User: The target is a DUF2591 domain-containing protein from Pseudomonas.

Target sequence: MPSMIKVSTCDLAGKALLWAVEMVDGPIPQAAGQLQLPLGGQAIDDATGEHLIQKHGMWIERGYSWPWLACVSGHPLDRQPGDTRAEAAARAVVHHARGETINVPKELCQ

Starting binder: SDRERAEEVMKRVEKYIAAQAKRVRRMLKEGEITPEEKEELMRKLERAYRRIDRAFRRGASASELRRLFEEAKKIV

Predicted starting complex, target first:
Amino acid sequence: MPSMIKVSTCDLAGKALLWAVEMVDGPIPQAAGQLQLPLGGQAIDDATGEHLIQKHGMWIERGYSWPWLACVSGHPLDRQPGDTRAEAAARAVVHHARGETINVPKELCQ
Amino acid sequence: SDRERAEEVMKRVEKYIAAQAKRVRRMLKEGEITPEEKEELMRKLERAYRRIDRAFRRGASASELRRLFEEAKKIV
Repeated sequence: MPSMIKVSTCDLAGKALLWAVEMVDGPIPQAAGQLQLPLGGQAIDDATGEHLIQKHGMWIERGYSWPWLACVSGHPLDRQPGDTRAEAAARAVVHHARGETINVPKELCQ
Repeated sequence: SDRERAEEVMKRVEKYIAAQAKRVRRMLKEGEITPEEKEELMRKLERAYRRIDRAFRRGASASELRRLFEEAKKIV
């Protein structure tokens, strides 16, 4: 059983964020031949982000401290920050499903 | 410039409101408030944020935004 650590949803990034989205929302469609992103440094790409936004009917806006804020419909004050639309959207999906924290495999958190 | 100072105020407002929303969600989870109380606090936070955000978009000075921010802190 992999070692798990509790991570704040608004701090999820890279592989940990991608993993968390798939755990709570199911497999993410990916382009042919690119089913997995490279280890280390990878981020949720724009296509995945736009998929999540449409699937969940998300509210997205620009922030002042953060480039983007996102929330799942019906929860406007649960908006999650992100450097990209995709990051904000992914964090919003995880936050809607699990709230402020989630347990993720330690090896995904570098 | 005043516009740069106004934007810095908005960054502080945004972070404050986000922190308060997180605190309210924690209070609900820990049983310190009811779901109805949580909804009321969240509405107050959103109204406060939007009032200040509208003022910024209409060109309010940094001084006016700071005044609105201090008023918002008294409510929430």

All structures and binding changes here come from computation, not measurement.

With the starting binder as the reference, how does Arg43Ile with Arg50Ile and Asp53Pro fare?

Expert: On the binder's second helix, Arg43 has no stable contact, Arg50 meets target Trp59 and forms a salt bridge with Glu61, and Asp53 hydrogen-bonds to target Tyr64. The variant ranks far worse, with no reliable placement. Proline may disrupt the helix, and both polar partners are removed.

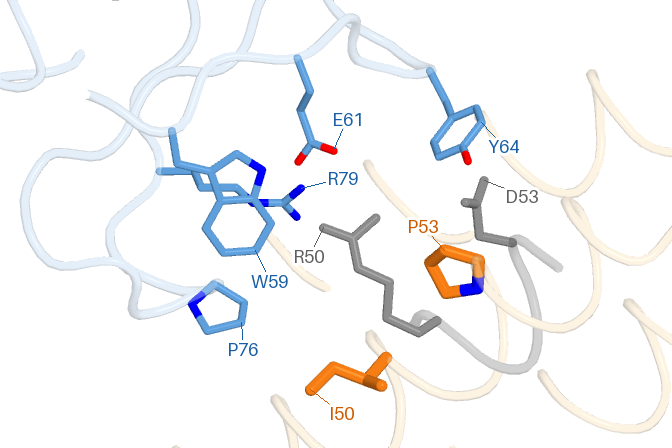
Arg50Ile and Asp53Pro near target Trp59, Glu61 and Tyr64, with old side chains gray, new ones orange and target residues blue. In every panel, a dashed line is a polar contact in that particular model; a bond that most other predictions lack is treated as absent in the text.

User: What about Leu45Gln, Tyr49Leu and Arg50Glu?

Expert: Leu45 rests against target Leu77, Tyr49 grazes target Tyr64 and Arg79, and Arg50 pairs with target Glu61. Predicted binding is reduced. Gln45 and Leu49 only skim the target and Glu50 has no lasting contact, suggesting the cost of lost packing and charge pairing.

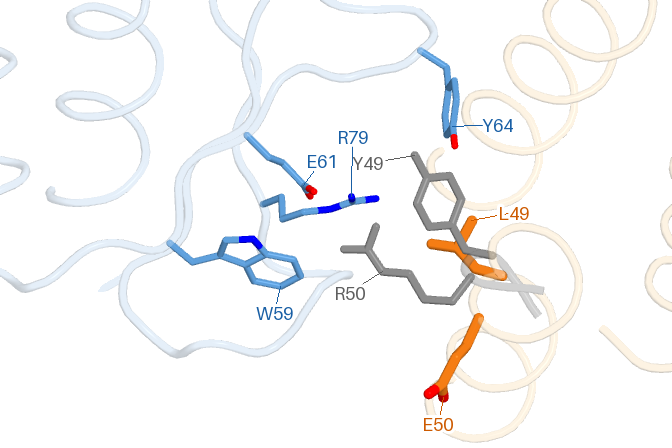
Tyr49Leu and Arg50Glu near target Trp59, Glu61, Tyr64 and Arg79.

User: And Lys15Tyr with Arg25Phe?

Expert: On the first helix, Lys15 touches target Ser65. Arg25 forms salt bridges with target Asp78 and Glu100, lies against His95 and hydrogen-bonds to the Leu77 backbone. The pair is predicted to be very damaging. No dependable pose emerges, perhaps because phenylalanine cannot replace those polar bonds.

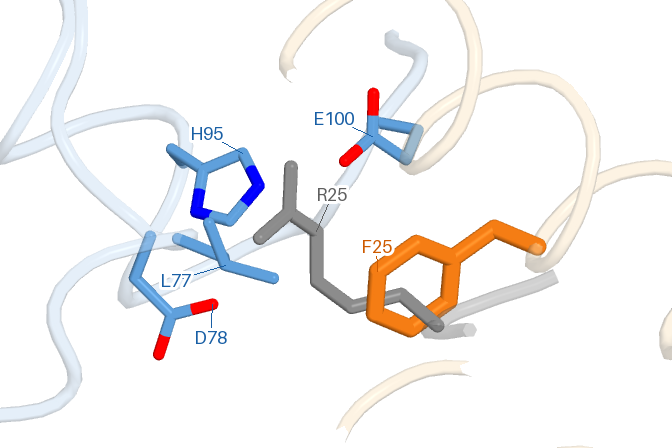
Arg25Phe beside target Leu77, Asp78, His95 and Glu100.

User: How about Arg25Glu, Glu46Asp and Phe56Ile?

Expert: Arg25 bridges the two target acids, Glu46 grazes target Leu77, and Phe56 leans on target Tyr64. This is predicted to weaken binding greatly, leaving the pose uncertain. Repulsion between Glu25 and those acids may contribute.

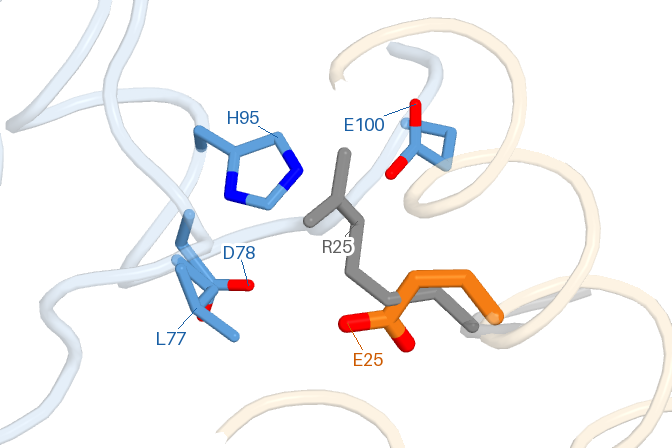
Arg25Glu, overlaid on the reference pose, near target Asp78 and Glu100.

User: What do Arg50Lys and Arg57Glu do?

Expert: Arg50 contacts target Trp59 and Glu61, while Arg57 brushes target Tyr64. The variant is inferior by the score. Lys50 only grazes target Pro76 and Glu57 has no stable partner, so positive charge alone seems not to preserve Arg50's contacts.

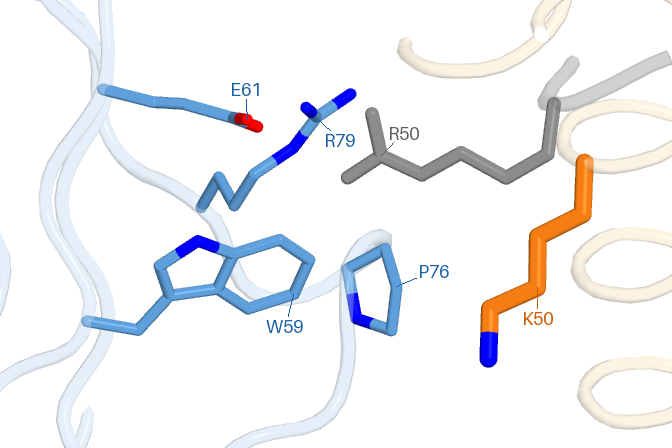
Arg50Lys near target Trp59, Glu61 and Pro76.

User: And Arg25Asp, Glu46Gln and Tyr49Phe?

Expert: Arg25 pairs with target Asp78 and Glu100; Glu46 and Tyr49 make only glancing contacts. Predicted binding is sharply reduced, with no trustworthy pose. Aspartate is probably too short and unsuitably charged for that acidic patch, though its effect is not isolated.

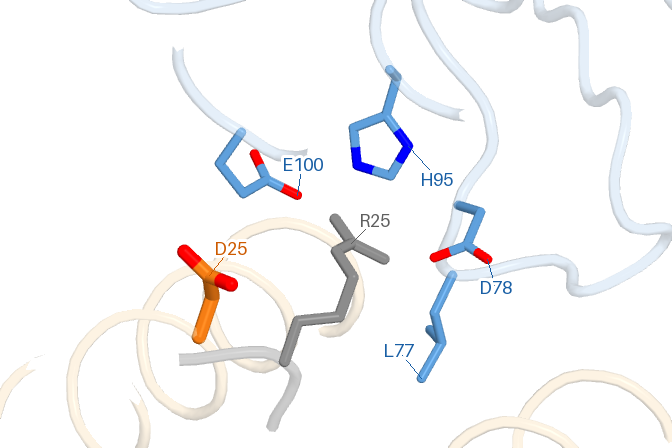
Arg25Asp beside target Asp78, His95 and Glu100.

User: What about Tyr49Gln with Arg50Gln?

Expert: Tyr49 skims target Tyr64 and Arg79, and Arg50 engages target Trp59 and Glu61. This ranks worse and cannot be placed reliably. Losing the salt bridge is one plausible cause.

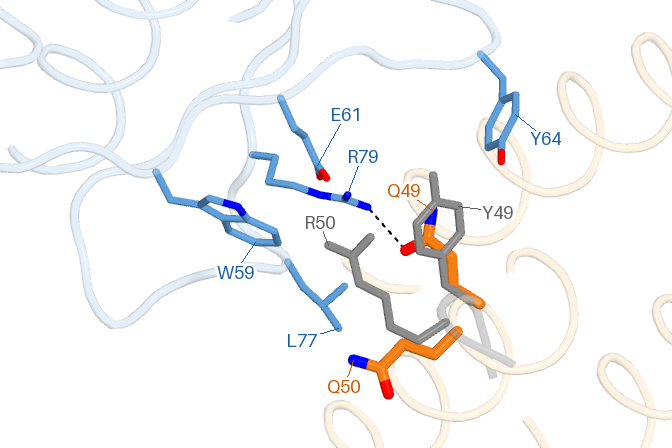
Tyr49Gln and Arg50Gln near target Trp59, Glu61, Tyr64 and Arg79.

User: How do Glu7Tyr and Ala18Leu fare?

Expert: Neither original residue, both on the first helix, touches the target consistently. The pair is predicted to strengthen binding greatly, and this variant becomes the reference. Tyr7 lies against target Tyr64, while Leu18 reaches target Trp66, Leu69 and Leu77. Both probably bury more nonpolar surface, but their shares cannot be separated.

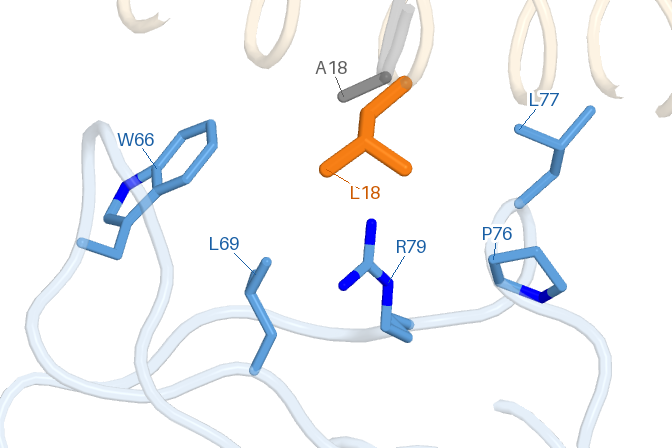
Ala18Leu among target Trp66, Leu69 and Leu77.

User: From there, what about Glu14Trp with Leu18Phe?

Expert: Glu14 hydrogen-bonds to the backbone of target Tyr64 and Ser65 and to the Ser65 side chain; Leu18 fills the nearby hydrophobic patch. The variant is far inferior by the score, with no credible pose. Tryptophan cannot reproduce those bonds, and two bulky rings may crowd the site.

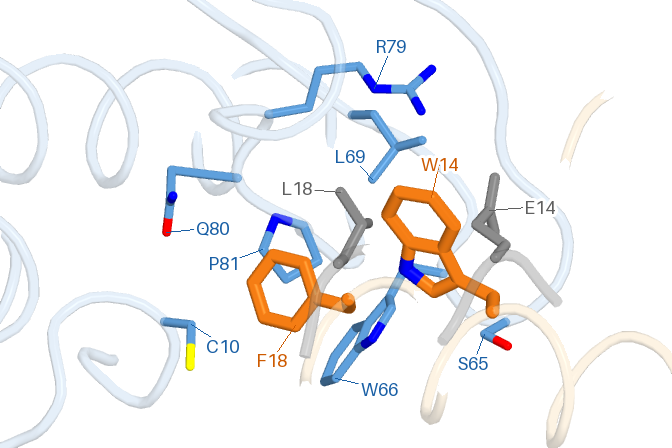
Glu14Trp and Leu18Phe near target Ser65, Trp66 and Leu69.

User: And Tyr7Trp with Arg25Lys?

Expert: Tyr7 contacts target Tyr64, and Arg25 holds target Leu77, Asp78, His95 and Glu100. Predicted binding is reduced. Trp7 still meets Tyr64, and Lys25 keeps both salt bridges but loses the backbone hydrogen bond and the His95 contact. Arginine's guanidinium group apparently supplies more than charge.

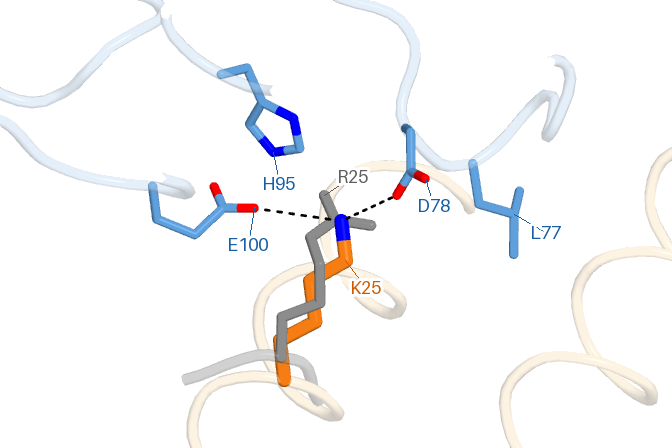
Arg25Lys beside target Leu77, Asp78, His95 and Glu100.

User: What do Tyr7Val and Asp53Ser do?

Expert: Both original residues engage target Tyr64, Tyr7 through packing and Asp53 through a hydrogen bond. The variant ranks much worse. Val7 loses steady contact and Ser53 hardly reaches the ring, so both may be too short.

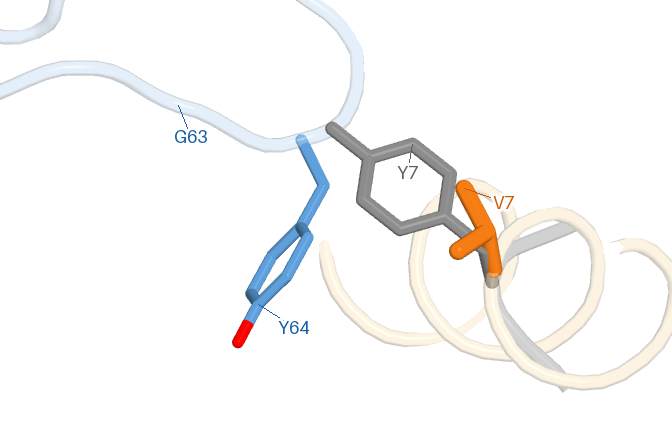
Tyr7Val near target Gly63 and Tyr64.

User: How about Lys22Ala with Glu46Asp?

Expert: Lys22 lies against target Glu100, and in this reference Glu46 rests on target Pro76 and Leu77. The pair is predicted to be highly damaging. Both replacements only graze those partners, which suggests lost reach.

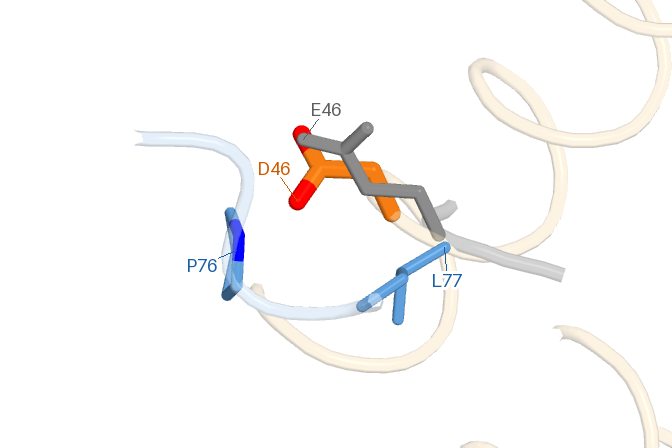
Glu46Asp beside target Pro76 and Leu77.

User: And Lys22Ala with Glu46Leu and Tyr49Met?

Expert: Lys22 and Glu46 have the contacts just described, and Tyr49 here hydrogen-bonds to target Arg79. Predicted binding is improved, and all three mutations enter the reference. Leu46 covers target Pro76 and Leu77, and Met49 joins it on Leu77. Ala22 only brushes target Glu100, which binder Arg26 now contacts. Since the preceding variant also carries Lys22Ala, the difference likely comes from nonpolar side chains at 46 and 49 suiting this hydrophobic surface.

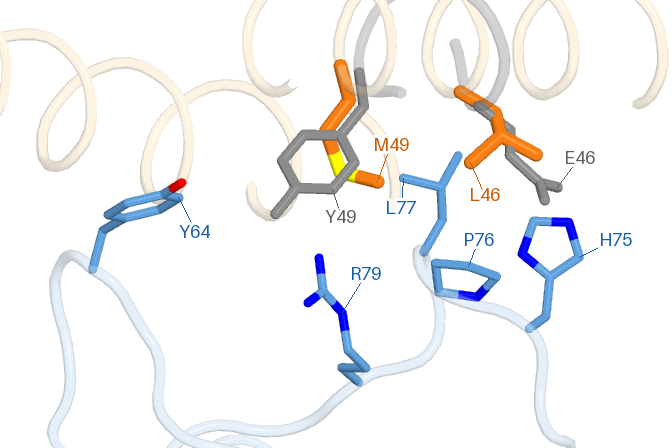
Glu46Leu and Tyr49Met near target Pro76, Leu77 and Arg79.

User: What about Glu14Asn with Ala21Val?

Expert: Glu14 bonds to the backbone of target Tyr64 and Ser65, and Ala21 sits against target Leu77. This is predicted to weaken binding severely, and the pose is unresolved. Asparagine may fall short of the loop, while valine may crowd Leu77.

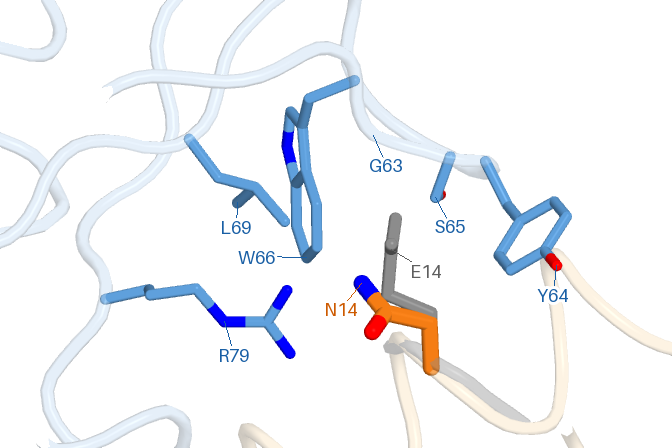
Glu14Asn, overlaid on the reference pose, near target Tyr64, Ser65 and Trp66.

User: And Glu14Asp with Leu46Phe?

Expert: Glu14 holds that same loop, and Leu46 covers target Pro76 and Leu77. The variant ranks far worse, without a reliable pose. Aspartate keeps the charge but is one carbon shorter, so reach may matter, although phenylalanine's bulk could also be responsible.

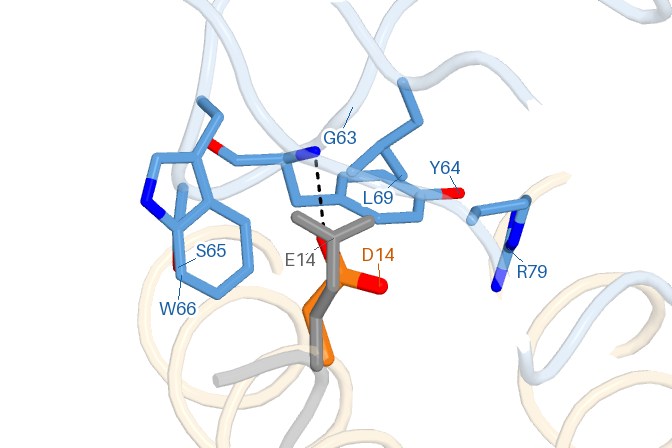
Glu14Asp beside target Gly63, Tyr64, Ser65 and Trp66.

User: How do Leu18Glu and Met42Ile fare?

Expert: Both original residues touch target Leu77, and Leu18 also meets target Leu69. Predicted binding is greatly reduced, and no convincing placement appears. Burying a charge between leucines is probably costly, while isoleucine's part is unclear.

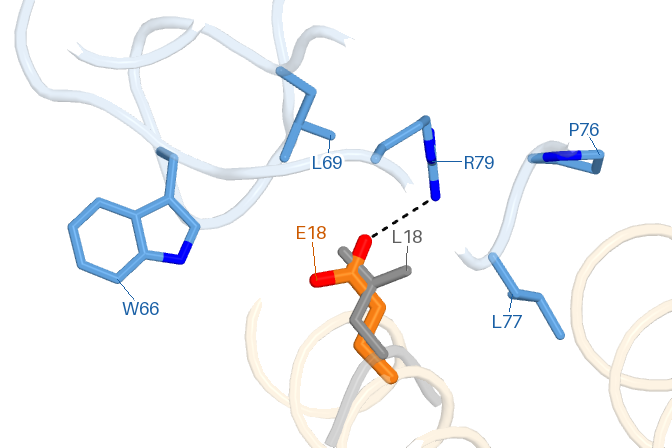
Leu18Glu among target Trp66, Leu69 and Leu77.

User: What about Leu18Phe, Arg26Ala and Arg50Lys?

Expert: Leu18 contacts target Leu69 and Leu77, Arg26 touches target Glu100, and Arg50 now only grazes target Pro76. The variant is far inferior by the score. Phe18 adds contacts with target Trp66 and Arg79, but Ala26 and Lys50 have no stable partners, and binder Met49 shifts from target Leu77 to Tyr64. The ring may disturb neighboring packing, though the contacts do not settle the cause.

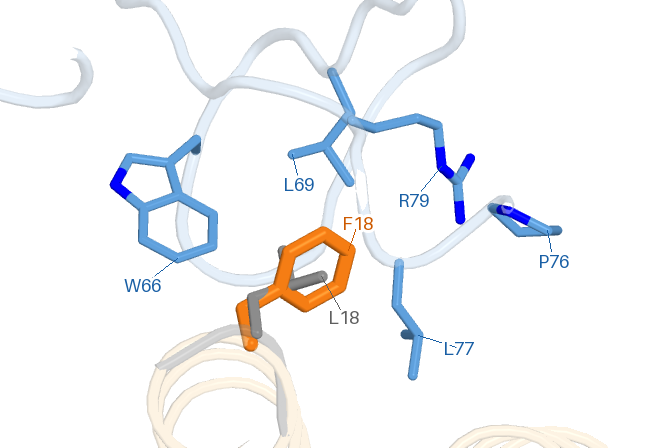
Leu18Phe among target Trp66, Leu69, Leu77 and Arg79.

User: Which design ranks best overall, and what does this target want?

Expert: The best carries Glu7Tyr, Ala18Leu, Lys22Ala, Glu46Leu and Tyr49Met. It ranks far better than the start and has a confidently predicted interface.

Final binder: SDRERAYEVMKRVEKYILAQAARVRRMLKEGEITPEEKEELMRKLLRAMRRIDRAFRRGASASELRRLFEEAKKIV

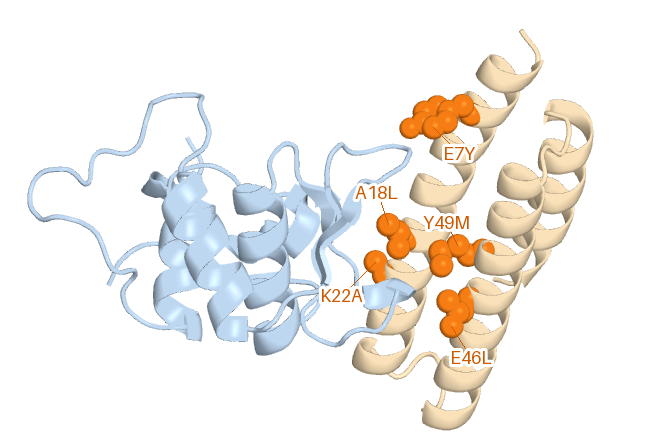
The final complex, with the target pale blue, the binder pale orange and side chains that differ from the start as orange spheres.

The predictions favor a nonpolar cluster around target Leu77, made of binder Leu18, Ala21, Met42, Leu46 and Met49. They also favor enclosing target Tyr64 with binder Tyr7, Met10, Lys11 and Phe56, plus a hydrogen bond from Asp53. Two long polar side chains appear to anchor this packing: Glu14 on the backbone of target Tyr64 and Ser65, and Arg25 on target Asp78, Glu100 and the Leu77 backbone.

They disfavor replacing either anchor, even with the same charge, putting an acid or a bulky ring at binder position 18, shortening the side chains at 7, 46 or 53, and placing proline in the second helix. Because every variant combines mutations, these preferences for single positions remain inferences.